# Reading a nanobody interface against a single-stranded DNA-binding protein

The target was a single-stranded DNA-binding protein from the leotiomyceta fungi, possibly just one domain of it: MTLVGRLGADPELTDTGKGQVIKYVVGTSYGPKENRQTSWFRVASFAPEGSPQRDLVMGLTKGTLVYLEGDATMRTYEDSDGKKQSSLSLVQTKVEVLKRPQPKEEEIAPEAANA

The starting binder was a nanobody (VHH): QVQLVESGGGLVQAGGSLRLSCAASGRTFRIYAIGWFRQAQGKEREFVATIDLSDGKTYYTNSVKGRFTISRDDATNTVYLQMNSLKPEDTAIYYCAALGGPIGLITFDEIFYDYWGQGTQVTVSS

Predicted structure:
Amino acid sequence: MTLVGRLGADPELTDTGKGQVIKYVVGTSYGPKENRQTSWFRVASFAPEGSPQRDLVMGLTKGTLVYLEGDATMRTYEDSDGKKQSSLSLVQTKVEVLKRPQPKEEEIAPEAANA
Amino acid sequence: QVQLVESGGGLVQAGGSLRLSCAASGRTFRIYAIGWFRQAQGKEREFVATIDLSDGKTYYTNSVKGRFTISRDDATNTVYLQMNSLKPEDTAIYYCAALGGPIGLITFDEIFYDYWGQGTQVTVSS
Repeated sequence: MTLVGRLGADPELTDTGKGQVIKYVVGTSYGPKENRQTSWFRVASFAPEGSPQRDLVMGLTKGTLVYLEGDATMRTYEDSDGKKQSSLSLVQTKVEVLKRPQPKEEEIAPEAANA
Repeated sequence: QVQLVESGGGLVQAGGSLRLSCAASGRTFRIYAIGWFRQAQGKEREFVATIDLSDGKTYYTNSVKGRFTISRDDATNTVYLQMNSLKPEDTAIYYCAALGGPIGLITFDEIFYDYWGQGTQVTVSS
């Protein structure tokens, strides 16, 4: 799976019992201006410490425009209403910076994900 | 910054019931789901159930649907897993986990759950 989108926040490094993982979210915006929608993707990176991809991912910041390649896994579960729901997981294989944010451009960028 | 403590595990005969508890403490804002994963000896950890804290919707893996019920008590920041009609294949260490981060997108993949308890053993004898 490939996509182009913007980081919703700075990446977070987490130590697991079996190694390190870097987690981030990427948003893709689409649709007409009056009804602009954003699709959010949770992304995990297992790039090893000291690798070029590790350094690149840890240098990403909120609003950075990236090209992302990742392994996609879809799992389906039934919700409490009896409807099937799918969860998409992305494990990064490659990321490239297309455009870094600037203070003015970041202020006019689409709203970051909100809880 | 979030701490999770599981309780309620133990030994039970097949067909019996147990209720697991997961008490959450610390900085719990921006926690969007609390769920349960389990790991049987010699197997990979698997998703069991999760509850979306924003709307109360619940999600279950197929093998526990209709037997297990996940619920929450907002007053105490505690999530429960009621396990009925237990089978020997339900024997595992059960882990409570919390989904955080900058967006409220629910996932069932353990790699995105940021906070984990120590686990509680559930053993179902025949």

The site lay mostly on the target's β-strands. The nanobody's CDR3 loop stretched across target K23, V25, W40 and R42 and on to S87 and S89. Its CDR2 loop and nearby framework met the target segment from Y77 to D81, along with Q85. Residues are numbered sequentially along each chain, not by an antibody scheme.

Every structure and binding effect described here was computed, and none was measured. At each step, a script made one substitution in the incumbent, the best design so far, and the variant was compared with it.

## 1. Y to F at position 59

Binder Y59, in CDR2, rested against target E78, D79 and Q85. Changing it to F kept the ring and removed the hydroxyl.

The variant ranked about level with the starting design, which remained the incumbent. F59 held the same neighbors and also reached target Y77. The hydroxyl appeared dispensable, though the added aromatic contact brought no clear benefit here.

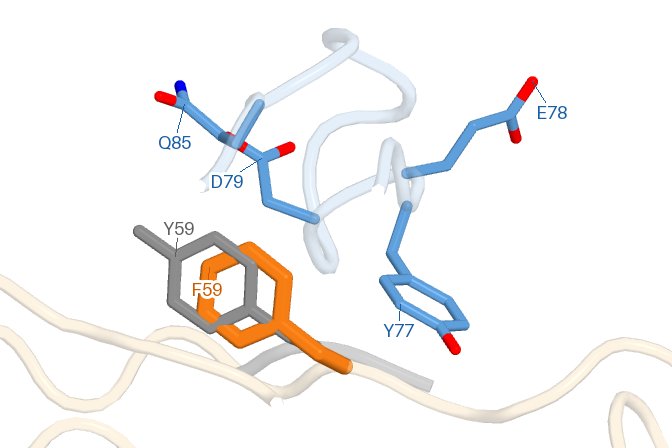
Y to F at binder position 59, with the old side chain in gray, the new one in orange, and target Y77, E78, D79 and Q85 in blue. In every panel, a dashed line is a polar contact in that particular model; only those that persist from model to model count as bonds in the text.

## 2. T to S at position 107

In CDR3, binder T107 leaned on target R42. Serine offered the same hydroxyl with one methyl group fewer.

This design was predicted to bind better and became the incumbent. S107 only grazed target R42 and S87, and binder I103 stopped packing against R42, so the contacts did not explain the gain. A smaller, unbranched residue may have let the loop settle more comfortably.

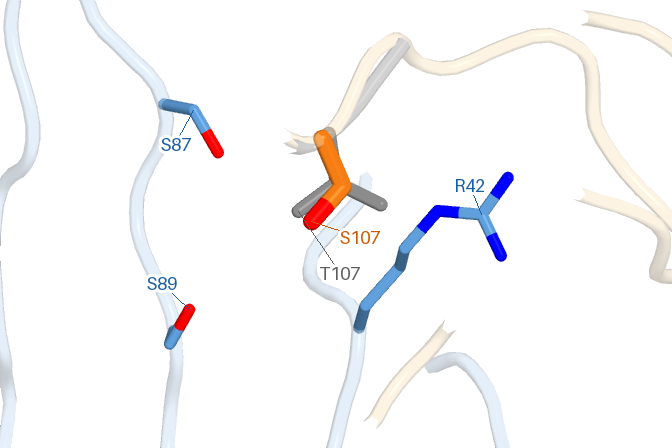
T to S at binder position 107, beside target R42, S87 and S89.

## 3. F to W at position 108

The ring of binder F108, also in CDR3, sat among target R75, Y77, Q85 and S87. Tryptophan put a larger aromatic group there.

It underperformed in silico and was dropped. W108 kept those contacts and added target S86, while binder I106 gained a backbone hydrogen bond to target S87. However, binder D109 lost its salt bridge with target R75. The bigger ring may have disturbed its neighbors at a cost that extra contact could not repay.

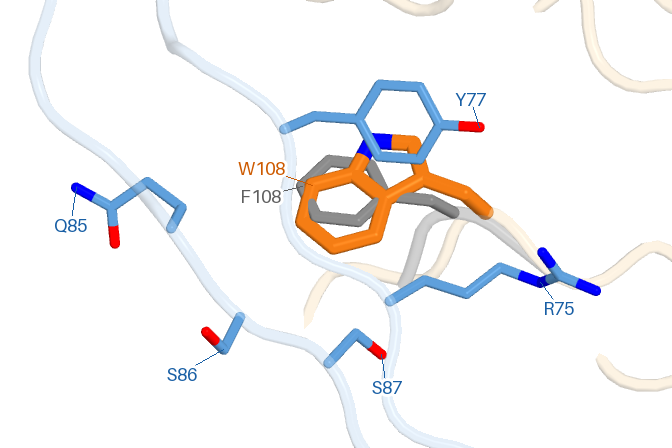
F to W at binder position 108, among target R75, Y77, Q85, S86 and S87.

## 4. Y to R at position 59

Binder Y59 still lay against target E78, D79 and Q85. Arginine replaced its ring with a long, positively charged side chain.

The variant ranked far lower, and the incumbent stayed. No reliable binding arrangement emerged, so there were no new contacts to read. Although the acidic neighbors might seem to invite a positive charge, the result suggested that this position depended on a flat ring lying against the target.

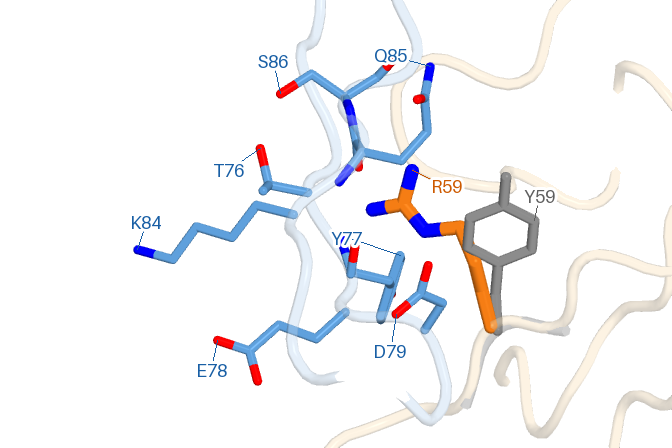
Y to R at binder position 59, with the variant laid onto the earlier design's pose near target Y77, E78, D79 and Q85.

## 5. Y to F at position 59, with S107

The substitution from step 1 returned, now in a binder carrying S107. As before, Y59 touched target E78, D79 and Q85.

This time it outperformed the incumbent in silico, and F59 was carried forward. The ring again added target Y77 to its neighbors, and binder D109 now nestled against target R75. A nonpolar ring plausibly suited the aromatic Y77, but that contact had also appeared in step 1 without a gain. The difference could reflect the altered CDR3 or variation between predictions.

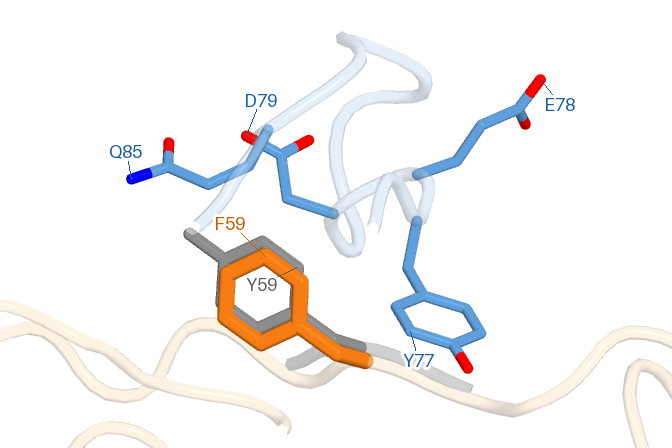
Y to F at binder position 59 in the S107 design, with target Y77, E78, D79 and Q85.

## 6. L to R at position 105

Binder L105, in CDR3, pressed against target W40 and R42 and made a backbone hydrogen bond to R42. Arginine exchanged a compact hydrophobic group for a charged one.

Predicted binding was far worse, and L105 was retained. R105 preserved the backbone bond but lost the packing against both residues. Farther along the loop, F108 lost its backbone hydrogen bond to target S87, and D109 no longer rested on target R75. Leucine probably suited the tryptophan ring and the hydrocarbon stem of R42, whereas arginine brought like charges together.

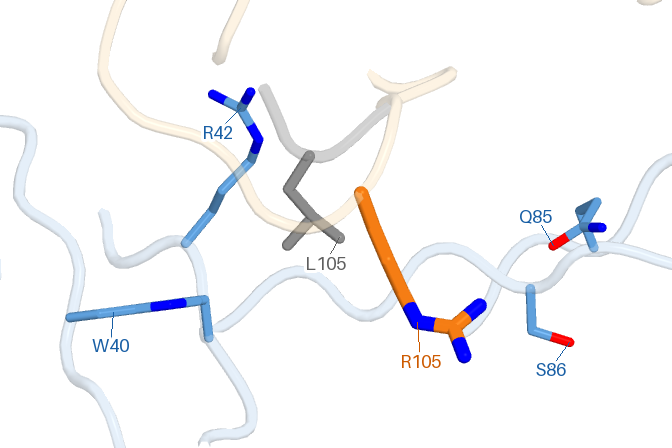
L to R at binder position 105, near target W40, R42, Q85 and S86.

## 7. F to N at position 108

In the incumbent, binder F108 contacted target R75, Y77, Q85 and S87, with a backbone hydrogen bond to S87. Asparagine made the side chain small and polar.

The design ranked far worse and was set aside, with no dependable placement on the target. Together with step 3, this suggested a preference for both size and character: asparagine probably offered too little nonpolar surface, and tryptophan too much bulk.

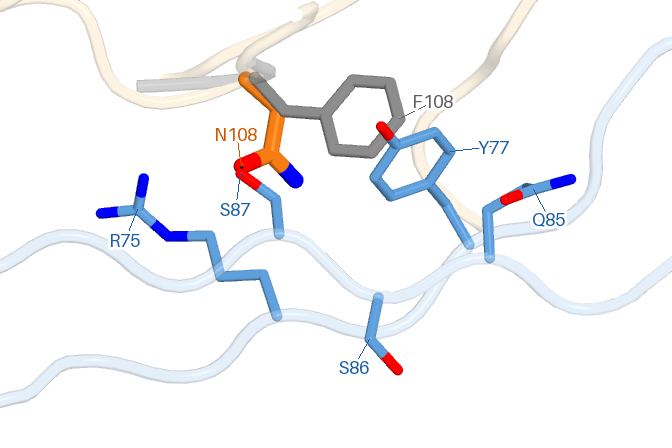
F to N at binder position 108, with target R75, Y77, Q85, S86 and S87.

## 8. L to F at position 99

Near the start of CDR3, binder L99 lay against target R42. Phenylalanine was also hydrophobic, but larger and more rigid.

The substitution underperformed by a wide margin in silico and was not kept. The modelled complex was too uncertain to interpret. Aromatic rings can stack well with arginine, but this one may have crowded the base of the loop, where leucine fitted.

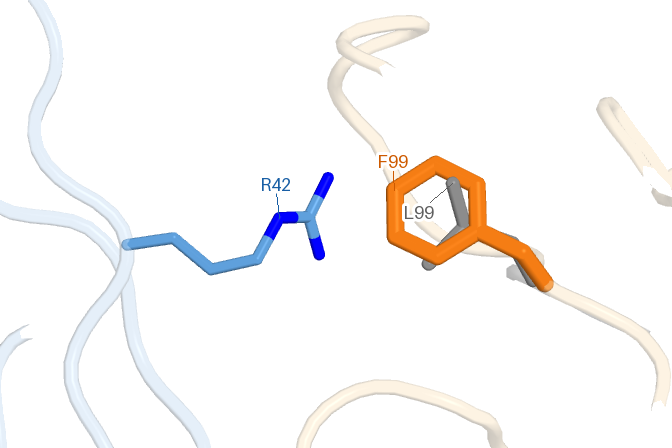
L to F at binder position 99, next to target R42.

## 9. I to V at position 106

Binder I106 in CDR3 made only glancing contact with target Q85 and S87. Valine shortened it by one carbon.

This variant was predicted to bind far worse, leaving the incumbent in place. V106 merely brushed S87. On either side of it, binder L105 lost contact with target W40, and F108 lost its backbone hydrogen bond to S87. Isoleucine may therefore have supported the loop's shape, a role that its sparse target contacts would not reveal.

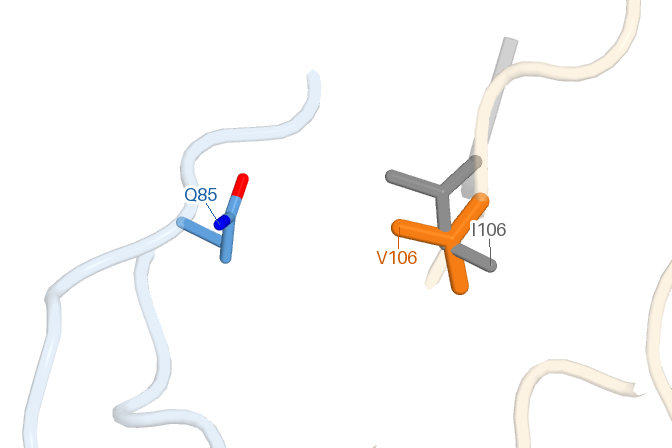
I to V at binder position 106, beside target Q85.

## 10. Y to F at position 113

Toward the end of CDR3, binder Y113 just skimmed target K23. The substitution removed its hydroxyl.

The result ranked far lower, so Y113 stayed. F113 gained a backbone hydrogen bond to K23, but the backbone bond from binder F108 to target S87 disappeared, as did the packing of binder D109 against target R75. The hydroxyl may have helped organize the loop, although the contacts did not show how. A swap tolerated at position 59 was evidently not safe everywhere.

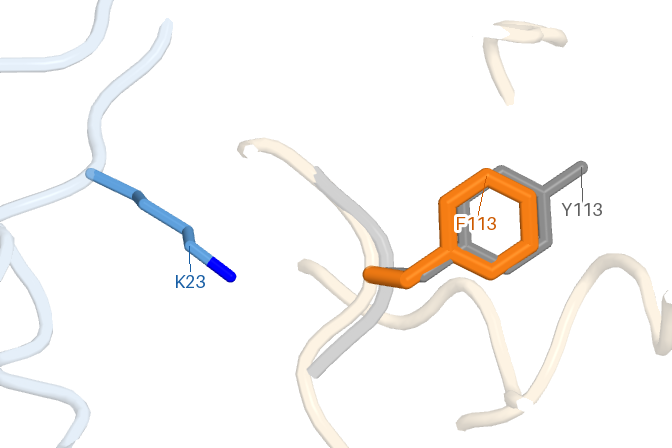
Y to F at binder position 113, near target K23.

## 11. R to G at position 30

Binder R30, in CDR1, had a marginal contact with target E12. Glycine removed the side chain altogether.

The ranking was essentially unchanged, and the incumbent kept R30. G30 had no persistent contact with the target. Despite their opposite charges, the arginine and glutamate had probably contributed little at this edge of the site.

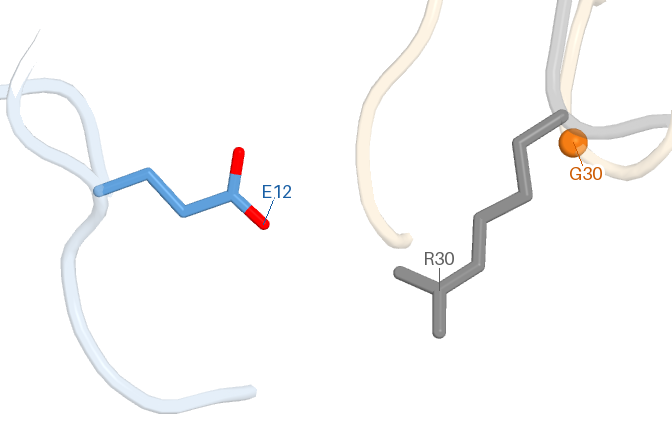
R to G at binder position 30, with target E12.

## 12. S to D at position 107

Binder S107 lightly touched target R42, S87 and S89. Aspartate introduced a negative charge among them.

The variant was predicted to bind far worse and was discarded. Its position on the target could not be established with confidence. Pairing with R42 might have been expected, but a carboxylate is costly to strip of water, and binder D109 and E110 were close in the chain. With serine ahead of both threonine and aspartate, this position seemed to prefer a small, neutral residue.

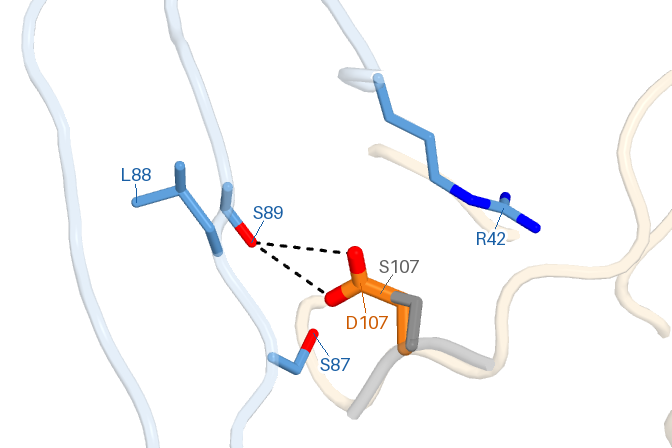
S to D at binder position 107, among target R42, S87, L88 and S89.

## 13. G to P at position 104

Binder G104 had no lasting target contact and sat between I103 and L105, both hydrogen-bonded to target R42 through the backbone. Proline replaced the most flexible residue with the most constrained.

The design ranked higher and took over as the incumbent. P104 also stayed clear of the target, so direct contacts did not account for the improvement. Proline may have stiffened CDR3 in a shape that presented its neighbors to R42.

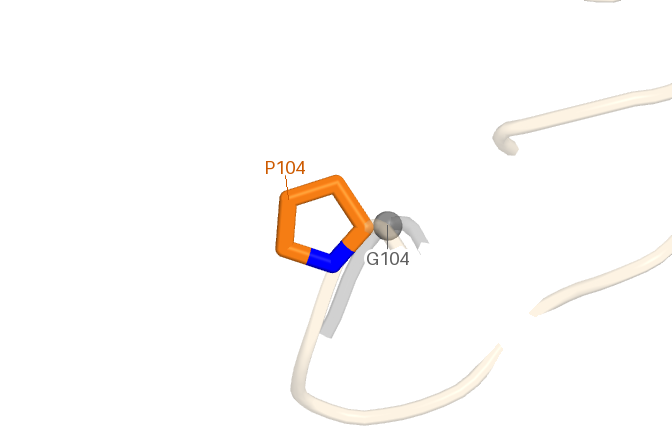
G to P at binder position 104, with no target residue close enough to be drawn.

## 14. F to S at position 112

Binder F112 in CDR3 was surrounded by target K23, R42, V43, A44 and S89. Serine traded its ring for a small polar group.

In silico, the variant underperformed badly and was rejected. S112 formed a hydrogen bond to S89 but gave up the ring's packing. Binder I103, F108 and I111 picked up contacts with target R42, S86 and A44, respectively, while F59 lost Y77, L99 lost R42 and L105 lost W40. The ring had probably anchored the loop, and the rearranged interface could not make up for it.

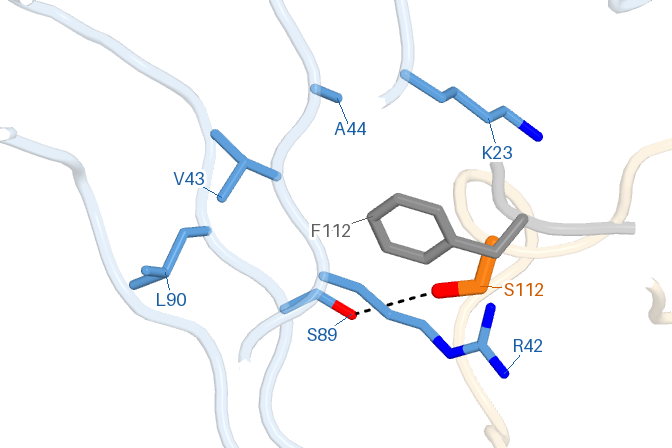
F to S at binder position 112, surrounded by target K23, R42, V43, A44, S89 and L90.

## 15. T to H at position 58

In CDR2, binder T58 was hydrogen-bonded to target S80, including a link between the two backbones. Histidine supplied a larger, ring-shaped side chain.

The two designs ranked about equally, and T58 remained. H58 kept the backbone-to-backbone bond and rested against S80, while binder I106 gained packing with target Q85. The tolerance made sense if the main chain did most of the work here.

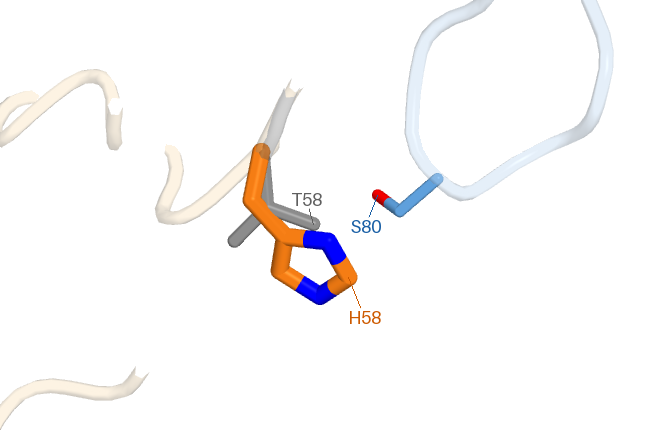
T to H at binder position 58, beside target S80.

## 16. D to E at position 114

Binder D114, late in CDR3, formed a salt bridge with target K23. Glutamate kept the charge and extended it by one carbon.

The variant ranked far worse, and D114 was kept. E114 lost the salt bridge and sat near the similarly charged target E12. Binder P102 also lost contact with target V25, and F108 lost its backbone hydrogen bond to target S87. The extra length apparently carried the charge away from its partner and toward repulsion.

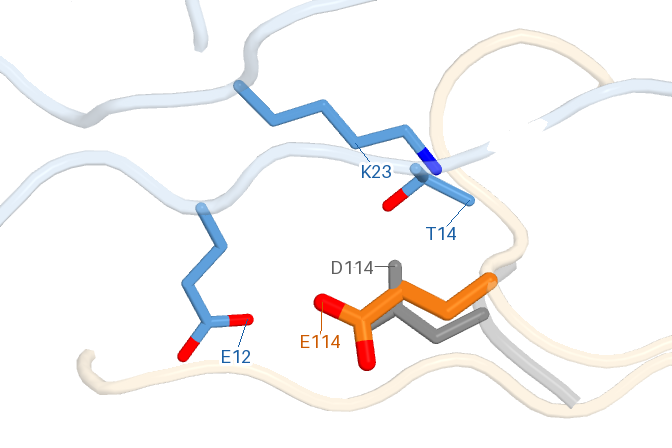
D to E at binder position 114, with target E12, T14 and K23.

## The resulting design

The best design was the incumbent from step 13: QVQLVESGGGLVQAGGSLRLSCAASGRTFRIYAIGWFRQAQGKEREFVATIDLSDGKTFYTNSVKGRFTISRDDATNTVYLQMNSLKPEDTAIYYCAALGGPIPLISFDEIFYDYWGQGTQVTVSS

It carried three substitutions: Y to F at position 59, G to P at position 104, and T to S at position 107. It was predicted to bind far better than the starting nanobody, with a confidently modelled interface.

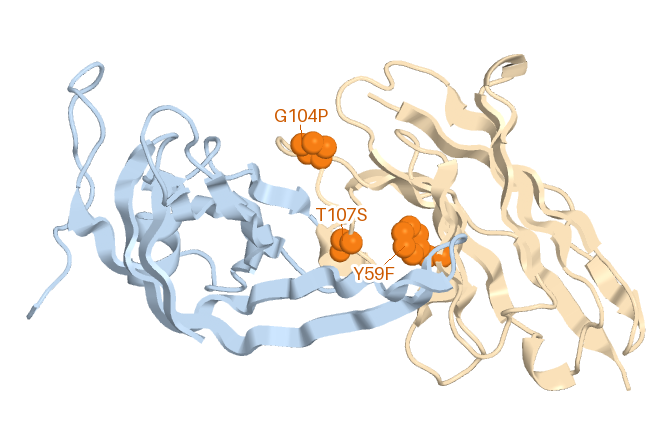
The whole final complex, with the target in pale blue, the binder in pale orange, and side chains that differ from the start as orange spheres.

## What this target wants from a binder

The predictions favored a CDR3 that laid well-fitted hydrophobic side chains across the target's strands. That meant leucine at binder positions 99 and 105 around target R42 and W40, F108 beside target R75 and Y77, and F112 between target K23 and R42. Backbone hydrogen bonds to R42 and S87 accompanied this packing, and the S87 bond vanished in several poorly ranked variants.

In CDR2, they favored a ring at position 59, with phenylalanine level with or ahead of tyrosine. Among charges, they favored the short aspartate at 114, paired with target K23. The final model also paired binder D109 with target R75, K57 with D79 and D81, K65 with E78, and E44 with K18, though those binder positions were never varied.

Residues with little target contact mattered too, probably through loop shape. The predictions preferred P104, I106, a small neutral S107 and Y113, while positions 30 and 58 tolerated the changes tried. They argued against putting charges at 59, 105 or 107, enlarging 99 or 108, lengthening 114, and exchanging the rings at 108 or 112 for small polar groups.